Redesigning a minibinder against a nuclear transport factor 2 family protein

Our target was a nuclear transport factor 2 family protein from Sphingobacteriales.

Target sequence: MKINNLIIITMAAALSACIKTDNRGAANTAAAKSMFEAFNRHDWKAMANHYADTASFLDPSFGPQYVKKTRAETAEKYTAMQQMFADIKDDIDAIHASGDVVVVEFTSSGTPQGGQKWHLPICSVLTFNKDGKIIKDATYYDNE

Starting binder: MEEEFFKELARNSKNTEALLEFVRELHRIMFRKARKILREAEEKGEEVDIEKILEVDDRYEEYVKNFLKIQQ

Predicted complex (target, then binder):
Amino acid sequence: MKINNLIIITMAAALSACIKTDNRGAANTAAAKSMFEAFNRHDWKAMANHYADTASFLDPSFGPQYVKKTRAETAEKYTAMQQMFADIKDDIDAIHASGDVVVVEFTSSGTPQGGQKWHLPICSVLTFNKDGKIIKDATYYDNE
Amino acid sequence: MEEEFFKELARNSKNTEALLEFVRELHRIMFRKARKILREAEEKGEEVDIEKILEVDDRYEEYVKNFLKIQQ
Repeated sequence: MKINNLIIITMAAALSACIKTDNRGAANTAAAKSMFEAFNRHDWKAMANHYADTASFLDPSFGPQYVKKTRAETAEKYTAMQQMFADIKDDIDAIHASGDVVVVEFTSSGTPQGGQKWHLPICSVLTFNKDGKIIKDATYYDNE
Repeated sequence: MEEEFFKELARNSKNTEALLEFVRELHRIMFRKARKILREAEEKGEEVDIEKILEVDDRYEEYVKNFLKIQQ
């Protein structure tokens, strides 16, 4: 697939250019993957620790504006979501990074009690600070 | 269906029907814009232009600001 070819070519040809821009991109990509792994273990404290002490969130469930939430508030949200969907899971489909920003395409899924498993494609735009913590998380999806 | 999940979340808020429809429709539009950028890069075999994705976020904030002014 195209990704494999780009990775090979990029390593060989773009090393000097990538050193100036991709050191943070690679680290931020690894941090994002680790956050999704914590999410999928339902380790909400570990997942929330990938965010700064207070981060700004954009999500339809919070209304139209960015809302500031602490790590504790973020963990509480997903604790509550787990009560509704005990098998909630976010599977990464693609991940793209440049500098401070990581864009994650993923499919969220869960099963309501007595209902059918749902799948929701999501695009999240994550902005990292220099300590490798997420300070801004904009989540977009099309629910019809 | 995912719709029941979002309806339940909205029922637990004090948002108006107009606000809920605005939020839902705006997020749908922004999601589709972001995916179009991602798919175009994939089709051309190019890296994703993250700056174009950040413009989606900027446009979102502009729409929200204008909507809230009208509601006042």

All structures and effects here came from computational prediction, and none was measured.

The first design changed the binder with F6N and E8K, and predicted binding weakened relative to the starting sequence, our initial baseline. Neither helix 1 position held a steady target contact before or after, so the contacts left this unexplained.

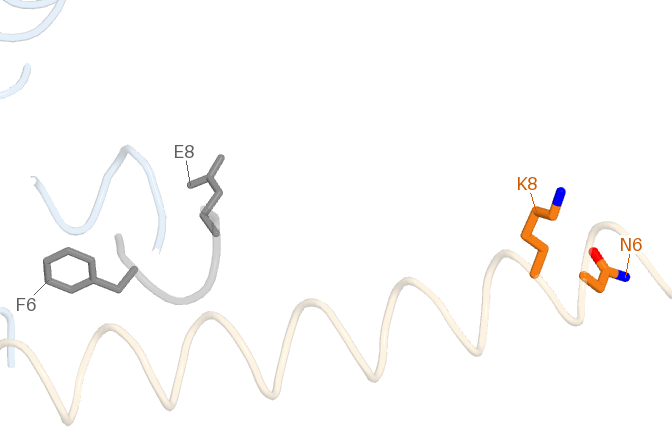
F6N and E8K, with the old binder overlaid on the new pose, old side chains gray and new ones orange; target residues, elsewhere blue, are too distant to appear. Only one of the repeated predictions is pictured each time, with dashes for its possible hydrogen bonds; the text goes by what most predictions agree on, which may be fewer bonds.

Against the target, H27S and L38I made for a better predicted binder, which became the baseline. In helix 2, H27 had rested on target L58, D59, P60 and Y140 and hydrogen-bonded to the T139 backbone. The smaller serine kept Y140 and bonded to the Y141 backbone instead. I38 retained leucine's partners, target H96 and E105. The pose also shifted, bringing helix 1 against the target, so neither change could claim the gain alone.

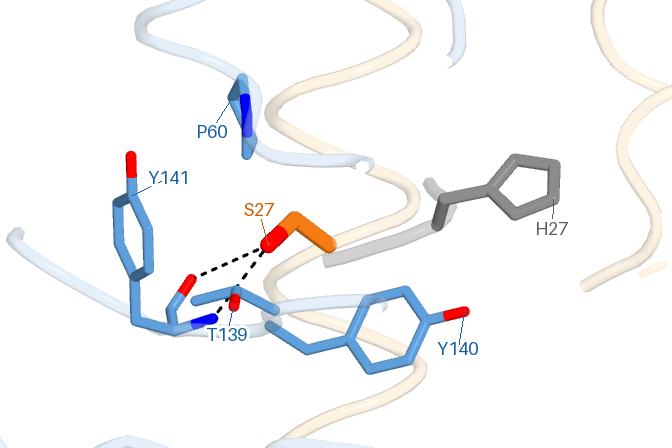
H27S near target P60, T139, Y140 and Y141, with the old binder overlaid on the new pose.

Owing to E3Q, E4L, F5D and I50V, the modelled complex weakened. Binder positions 3 and 5 lost their contacts with target Y66, T10 and M11 as the pose moved. In helix 3, the shorter V50 traded target V103 for V101. Lost hydrophobic packing was a plausible cost.

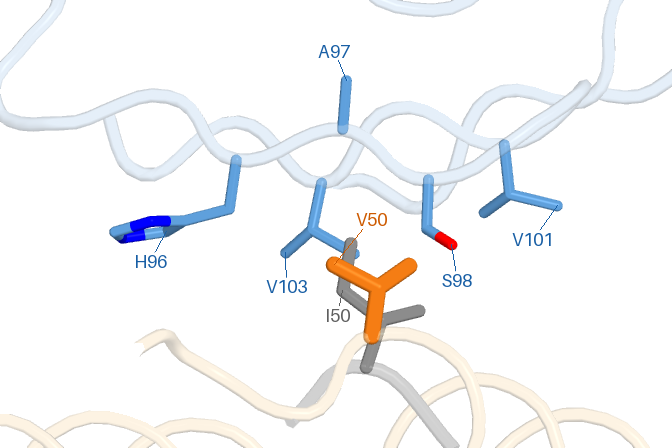
I50V beside target H96, A97, S98, V101 and V103.

With N15T, S27N, F31Y and Y60N, predicted binding came out stronger, and we carried all four forward. N27 reached the backbones of both target T139 and Y141, as suits an amide that can donate and accept hydrogen bonds. Y31 kept phenylalanine's seat on target I122, C123 and Y140 through D142, though it lost P121. N60 picked up target Y140, while T15 made no steady contact. The pose shifted again, and helix 1 lost contacts.

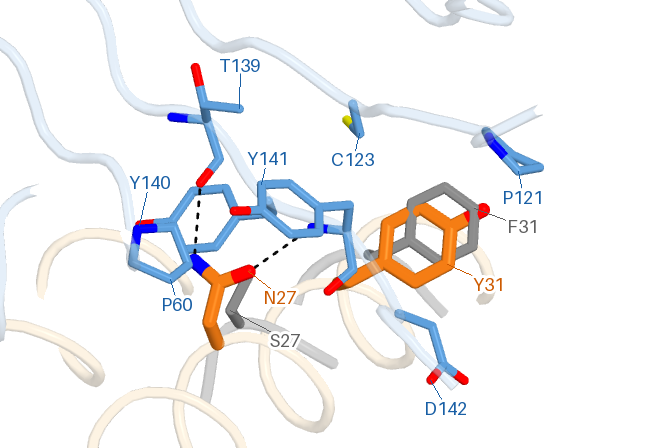
F31Y and S27N among target P60, P121, C123 and T139 through D142.

Next came A34T, R35K, E42P and L68H, and this variant was predicted to bind more weakly than the baseline. Its contacts looked attractive: T34 met target C123, K35 formed a salt bridge with target E105, and H68 hydrogen-bonded to target Q65, where leucine had only packed. P42 even removed a like-charge pairing with E105. Perhaps proline, lacking a backbone NH, disturbed helix 2 enough to outweigh these gains.

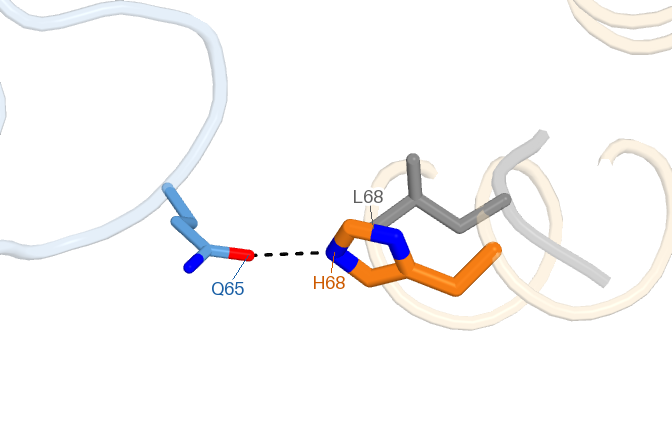
L68H beside target Q65.

For V23S, Y31E, R32Y and I38G, the prediction was much weaker binding. No reliable pose emerged, so we could only consider what was removed: valine against target P60, G63 and P64, the ring at binder position 31, arginine's salt bridge to target D142, and isoleucine against target H96 and E105.

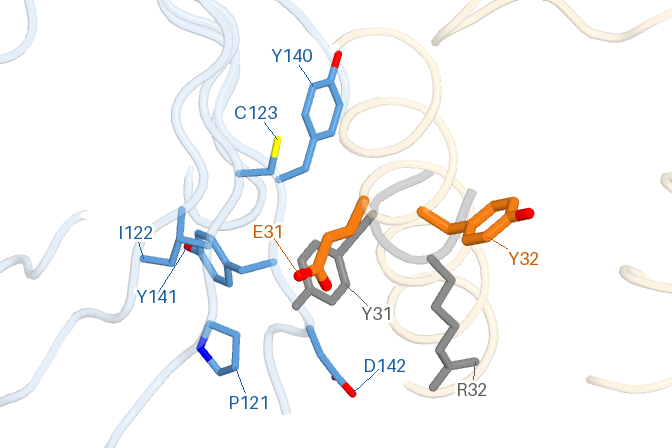
Y31E and R32Y with target P121 through C123 and Y140 through D142.

N60F and V64Y made for a far worse binder in the model. The binder's F60 added target L58, and its Y64 added a hydrogen bond to target Q65. But binder L19 and L68 came away from target P64 and Q65, suggesting that the larger rings displaced useful packing along that loop.

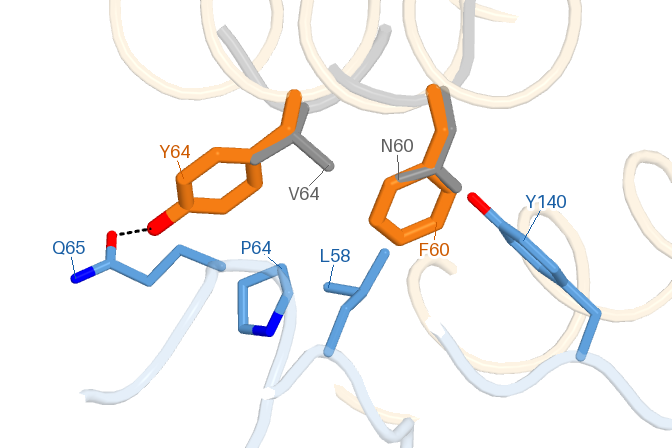
N60F and V64Y near target L58, P64, Q65 and Y140.

Owing to R24Q, R28E, R32S and I38M, the predicted complex weakened greatly. Both binder R28 and R32 had formed salt bridges with target D142. Now both bridges were gone, and E28 put a negative charge beside that aspartate, a likely source of repulsion. M38 lost target H96, while position 24 still only grazed target N143.

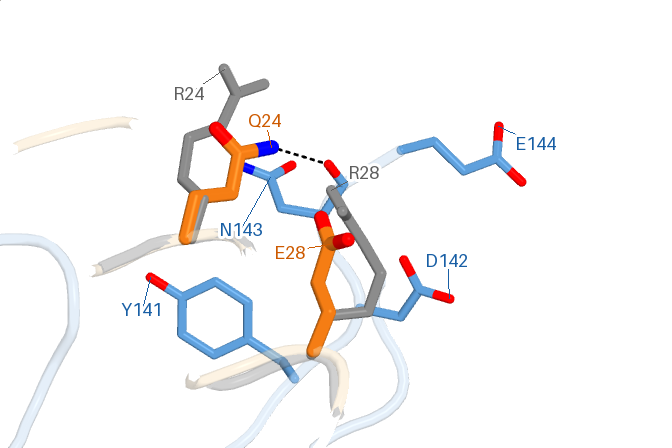
R28E and R24Q facing target Y141 through E144.

With V23I, Y31F, E42R and D57A, predicted binding came out about equal to the baseline, which stayed in place. I23 kept valine's contacts, and F31 regained target P121, suggesting that the ring mattered more than its hydroxyl. A57 gave up hydrogen bonds to target Y66 and Y140, while R42 removed the like charge near target E105. These effects may have been small, or may have cancelled.

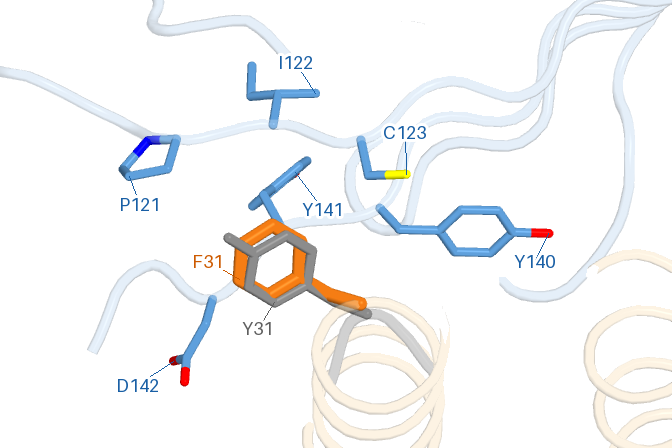
Y31F against target P121 through C123 and Y140 through D142.

The N27S, D57L, N60T and K65N variant was expected to bind far more weakly than the baseline. S27 lost target Y140 and the T139 backbone bond. L57 replaced hydrogen bonds with packing on target V125 and Y140, and T60 only brushed Y140. Binder position 65 had no steady partner either way. The grip around that tyrosine seemed to have loosened from several sides.

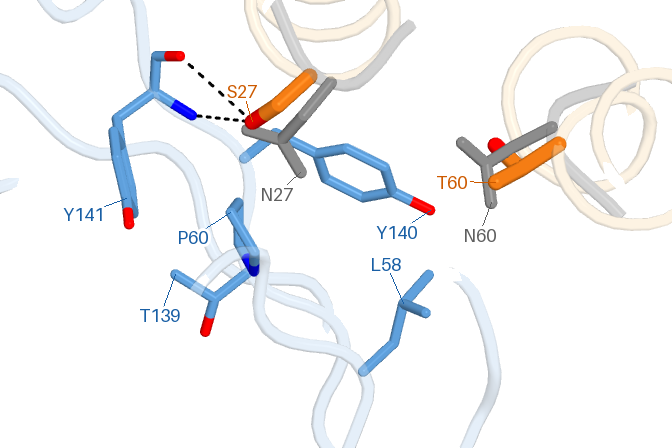
N27S and N60T near target L58, P60, T139, Y140 and Y141.

For R28H, V48I, I50V and L54I, computed binding fell sharply. H28 exchanged the salt bridge to target D142 for a hydrogen bond. In the binder's loop, I48 still met target H96, but V50 lost H96 and V103, and I54 scarcely reached target V101. Side-chain reach seemed important on this strand surface.

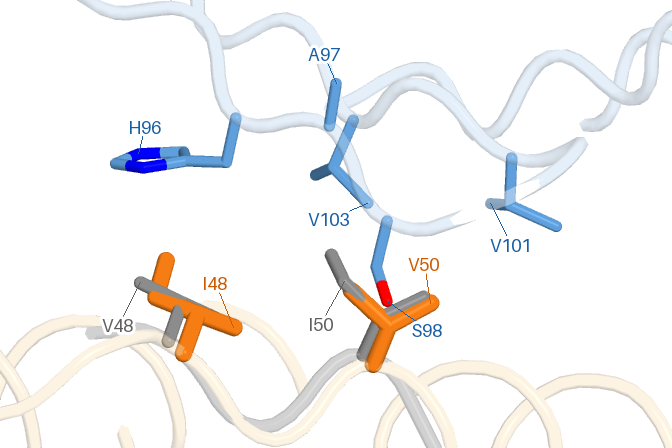
I50V and V48I over target H96, A97, S98, V101 and V103.

L19F, R28K, I38A and I53P made for a far worse predicted binder, with no trustworthy pose. The original residues had met target P64, D142, H96 with E105, and V103, respectively. Lysine preserved the charge, but alanine removed bulk and proline may have broken helix 3.

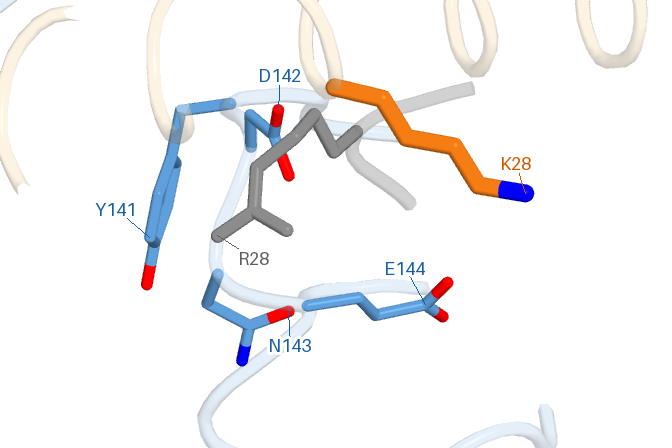
R28K with target Y141 through E144.

Owing to L19E, E21L, I53V and D57L, the modelled complex weakened. E19 still touched target P64, but set a charge against a nonpolar ring. V53 no longer reached target V103, and L57 lay on target Y140 without aspartate's hydrogen bonds. Binder position 21 stayed out of contact.

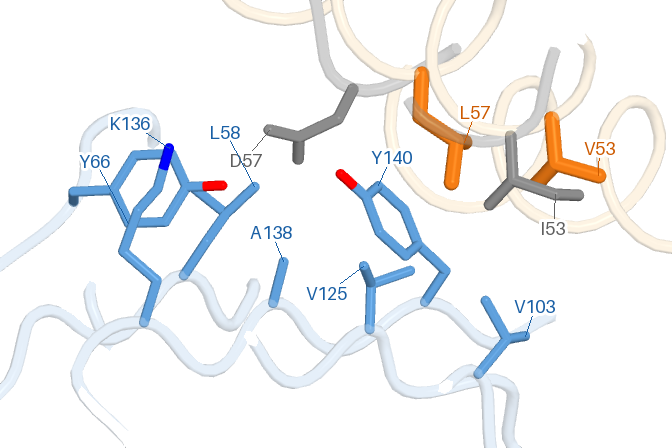
D57L and I53V near target Y66, V103, V125, K136 and Y140.

With F6L, E21K, D57L and N60D, predicted binding came out weaker than the baseline. Binder positions 6 and 21 made no steady contacts, D60 lost target Y140, and L57 again offered only packing. Since alanine had been tolerated at 57 in one combination, missing hydrogen bonds were probably not the whole explanation.

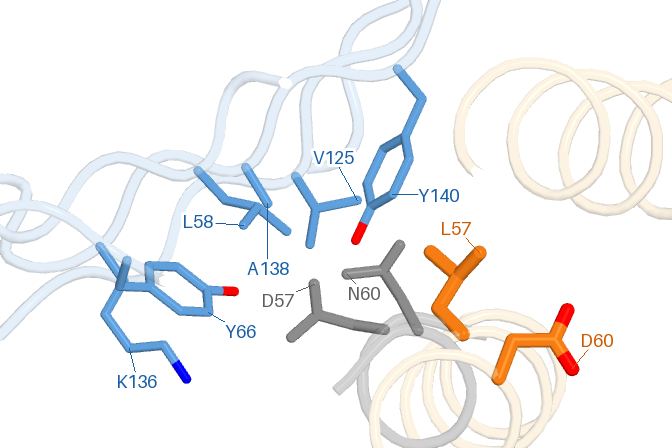
D57L and N60D near target L58, Y66, K136 and Y140.

Then came N27P, A34G, R35E and I38P, a variant predicted to bind far more weakly. The model could not place it confidently. Two prolines and a glycine probably destabilized helix 2, while removing the amide that had bonded to the target's T139 and Y141 backbones and putting an acid where arginine had approached target E105.

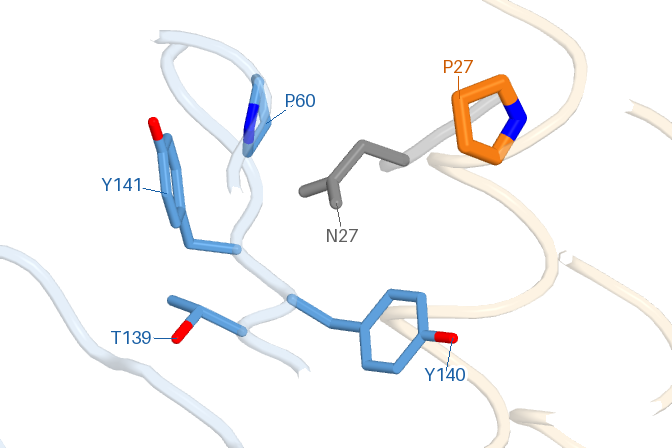
N27P overlaid on the earlier pose, beside target P60, T139, Y140 and Y141.

For Y31F, K36R, D57P and N60F, predicted binding dropped steeply. F31 kept the aromatic contacts and added target P121, and binder position 36 had no steady partner before or after. However, binder P57 and F60 both lost target Y140, possibly because proline distorted helix 3.

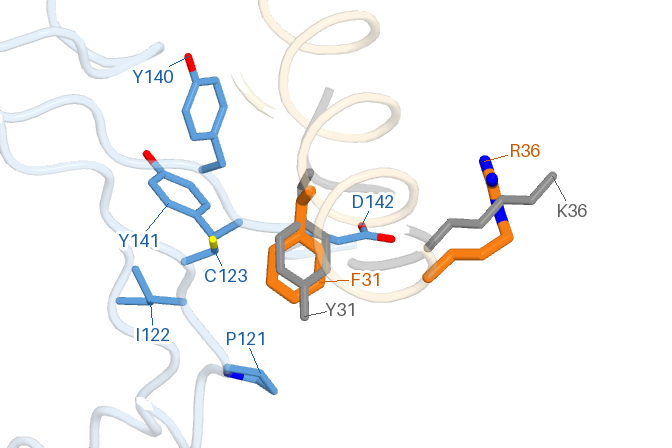
Y31F and K36R, with target P121 through C123 and Y140 through D142.

Against the target, V23T, R28S, A34I and R35K made for a better predicted binder, and this became the baseline. T23 kept valine's contacts. S28 surrendered the salt bridge to target D142 but hydrogen-bonded to the backbone and side chain of target N143, which binder R24 and N27 now engaged too. The small serine may have allowed a closer fit. I34 reached target Y140, which alanine had not, and K35 paired with target E105. R35K had also appeared in a weaker design, so it was no guarantee of improvement.

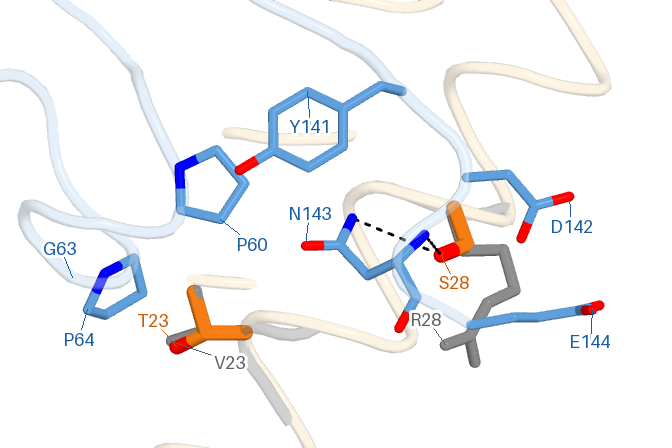
V23T and R28S with target P60, G63, P64 and Y141 through E144.

Owing to Y31A and I53F, the predicted complex weakened greatly. F53 still met target V103, but A31 kept only target Y140 from the tyrosine's broad footprint. Binder R24, N27 and S28 also lost interactions with target N143, suggesting that the ring had helped seat its neighbors.

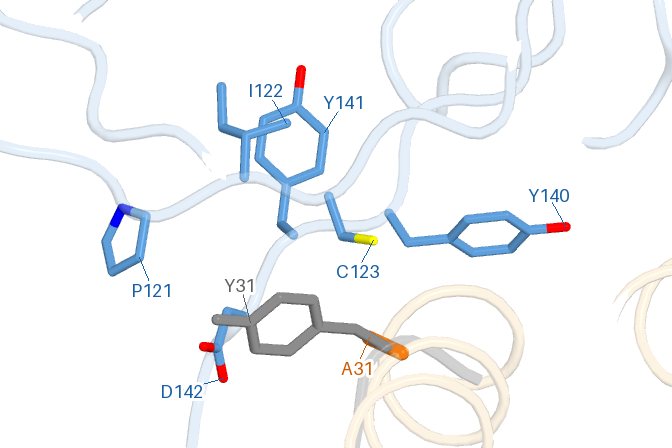
Y31A beside target P121 through C123 and Y140 through D142.

With Y31L, D57S, N60F and L68K, predicted binding came out weaker than the baseline. L31 reached target Y140 through D142 but missed I122 and C123, and the network around target N143 frayed again. S57 lost hydrogen bonds to target Y66 and Y140 and a salt bridge to K136, while binder F60 found no steady partner. K68 added a hydrogen bond to target Q65, apparently too little to compensate.

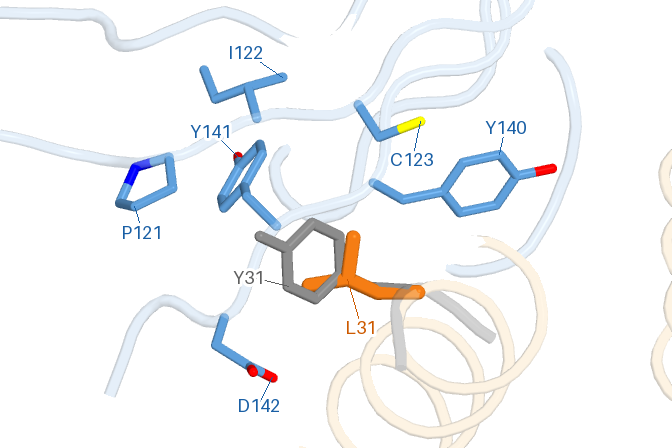
Y31L beside target P121 through C123 and Y140 through D142.

The best design overall therefore carried N15T, V23T, H27N, R28S, F31Y, A34I, R35K, L38I and Y60N. It was predicted to bind far better than the start, with a confidently modelled interface.

Final binder: MEEEFFKELARNSKTTEALLEFTRELNSIMYRKIKKIIREAEEKGEEVDIEKILEVDDRNEEYVKNFLKIQQ

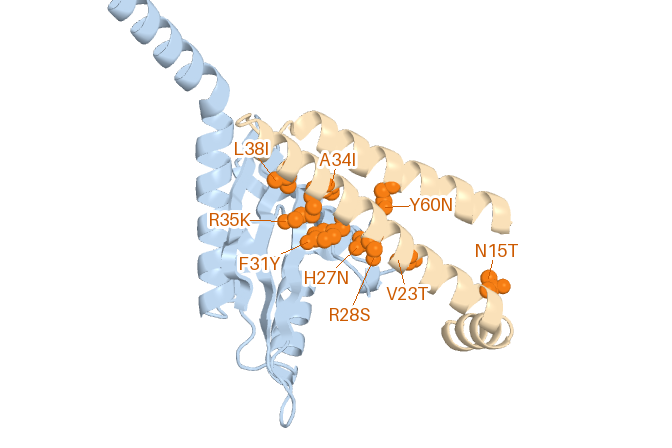
The final complex, with the target pale blue, the binder pale orange and side chains that differ from the start as orange spheres.

So what did this target want? Changes came in groups, so these preferences were inferences. The predictions favored intact helices 2 and 3 gathered around target Y140, with an aromatic ring at binder position 31 spanning target I122, C123 and Y140 through D142. Nearby, they favored asparagine at 27 for the target's backbone, serine at 28 for N143, arginine at 32 for D142 and E144, isoleucine at 34 for Y140 and lysine at 35 for E105.

They also favored full-sized aliphatic residues at binder positions 38, 50, 53 and 54 over the target's H96, V101 and V103, and modest, uncharged side chains at 19, 23 and 64 against target P64. Aspartate at 57 and asparagine at 60 completed the preferred set, although alanine at 57 was tolerated once. The predictions argued against helical prolines, acids facing target D142, shrinking positions 31 or 50, and leucine at 57 or phenylalanine at 60.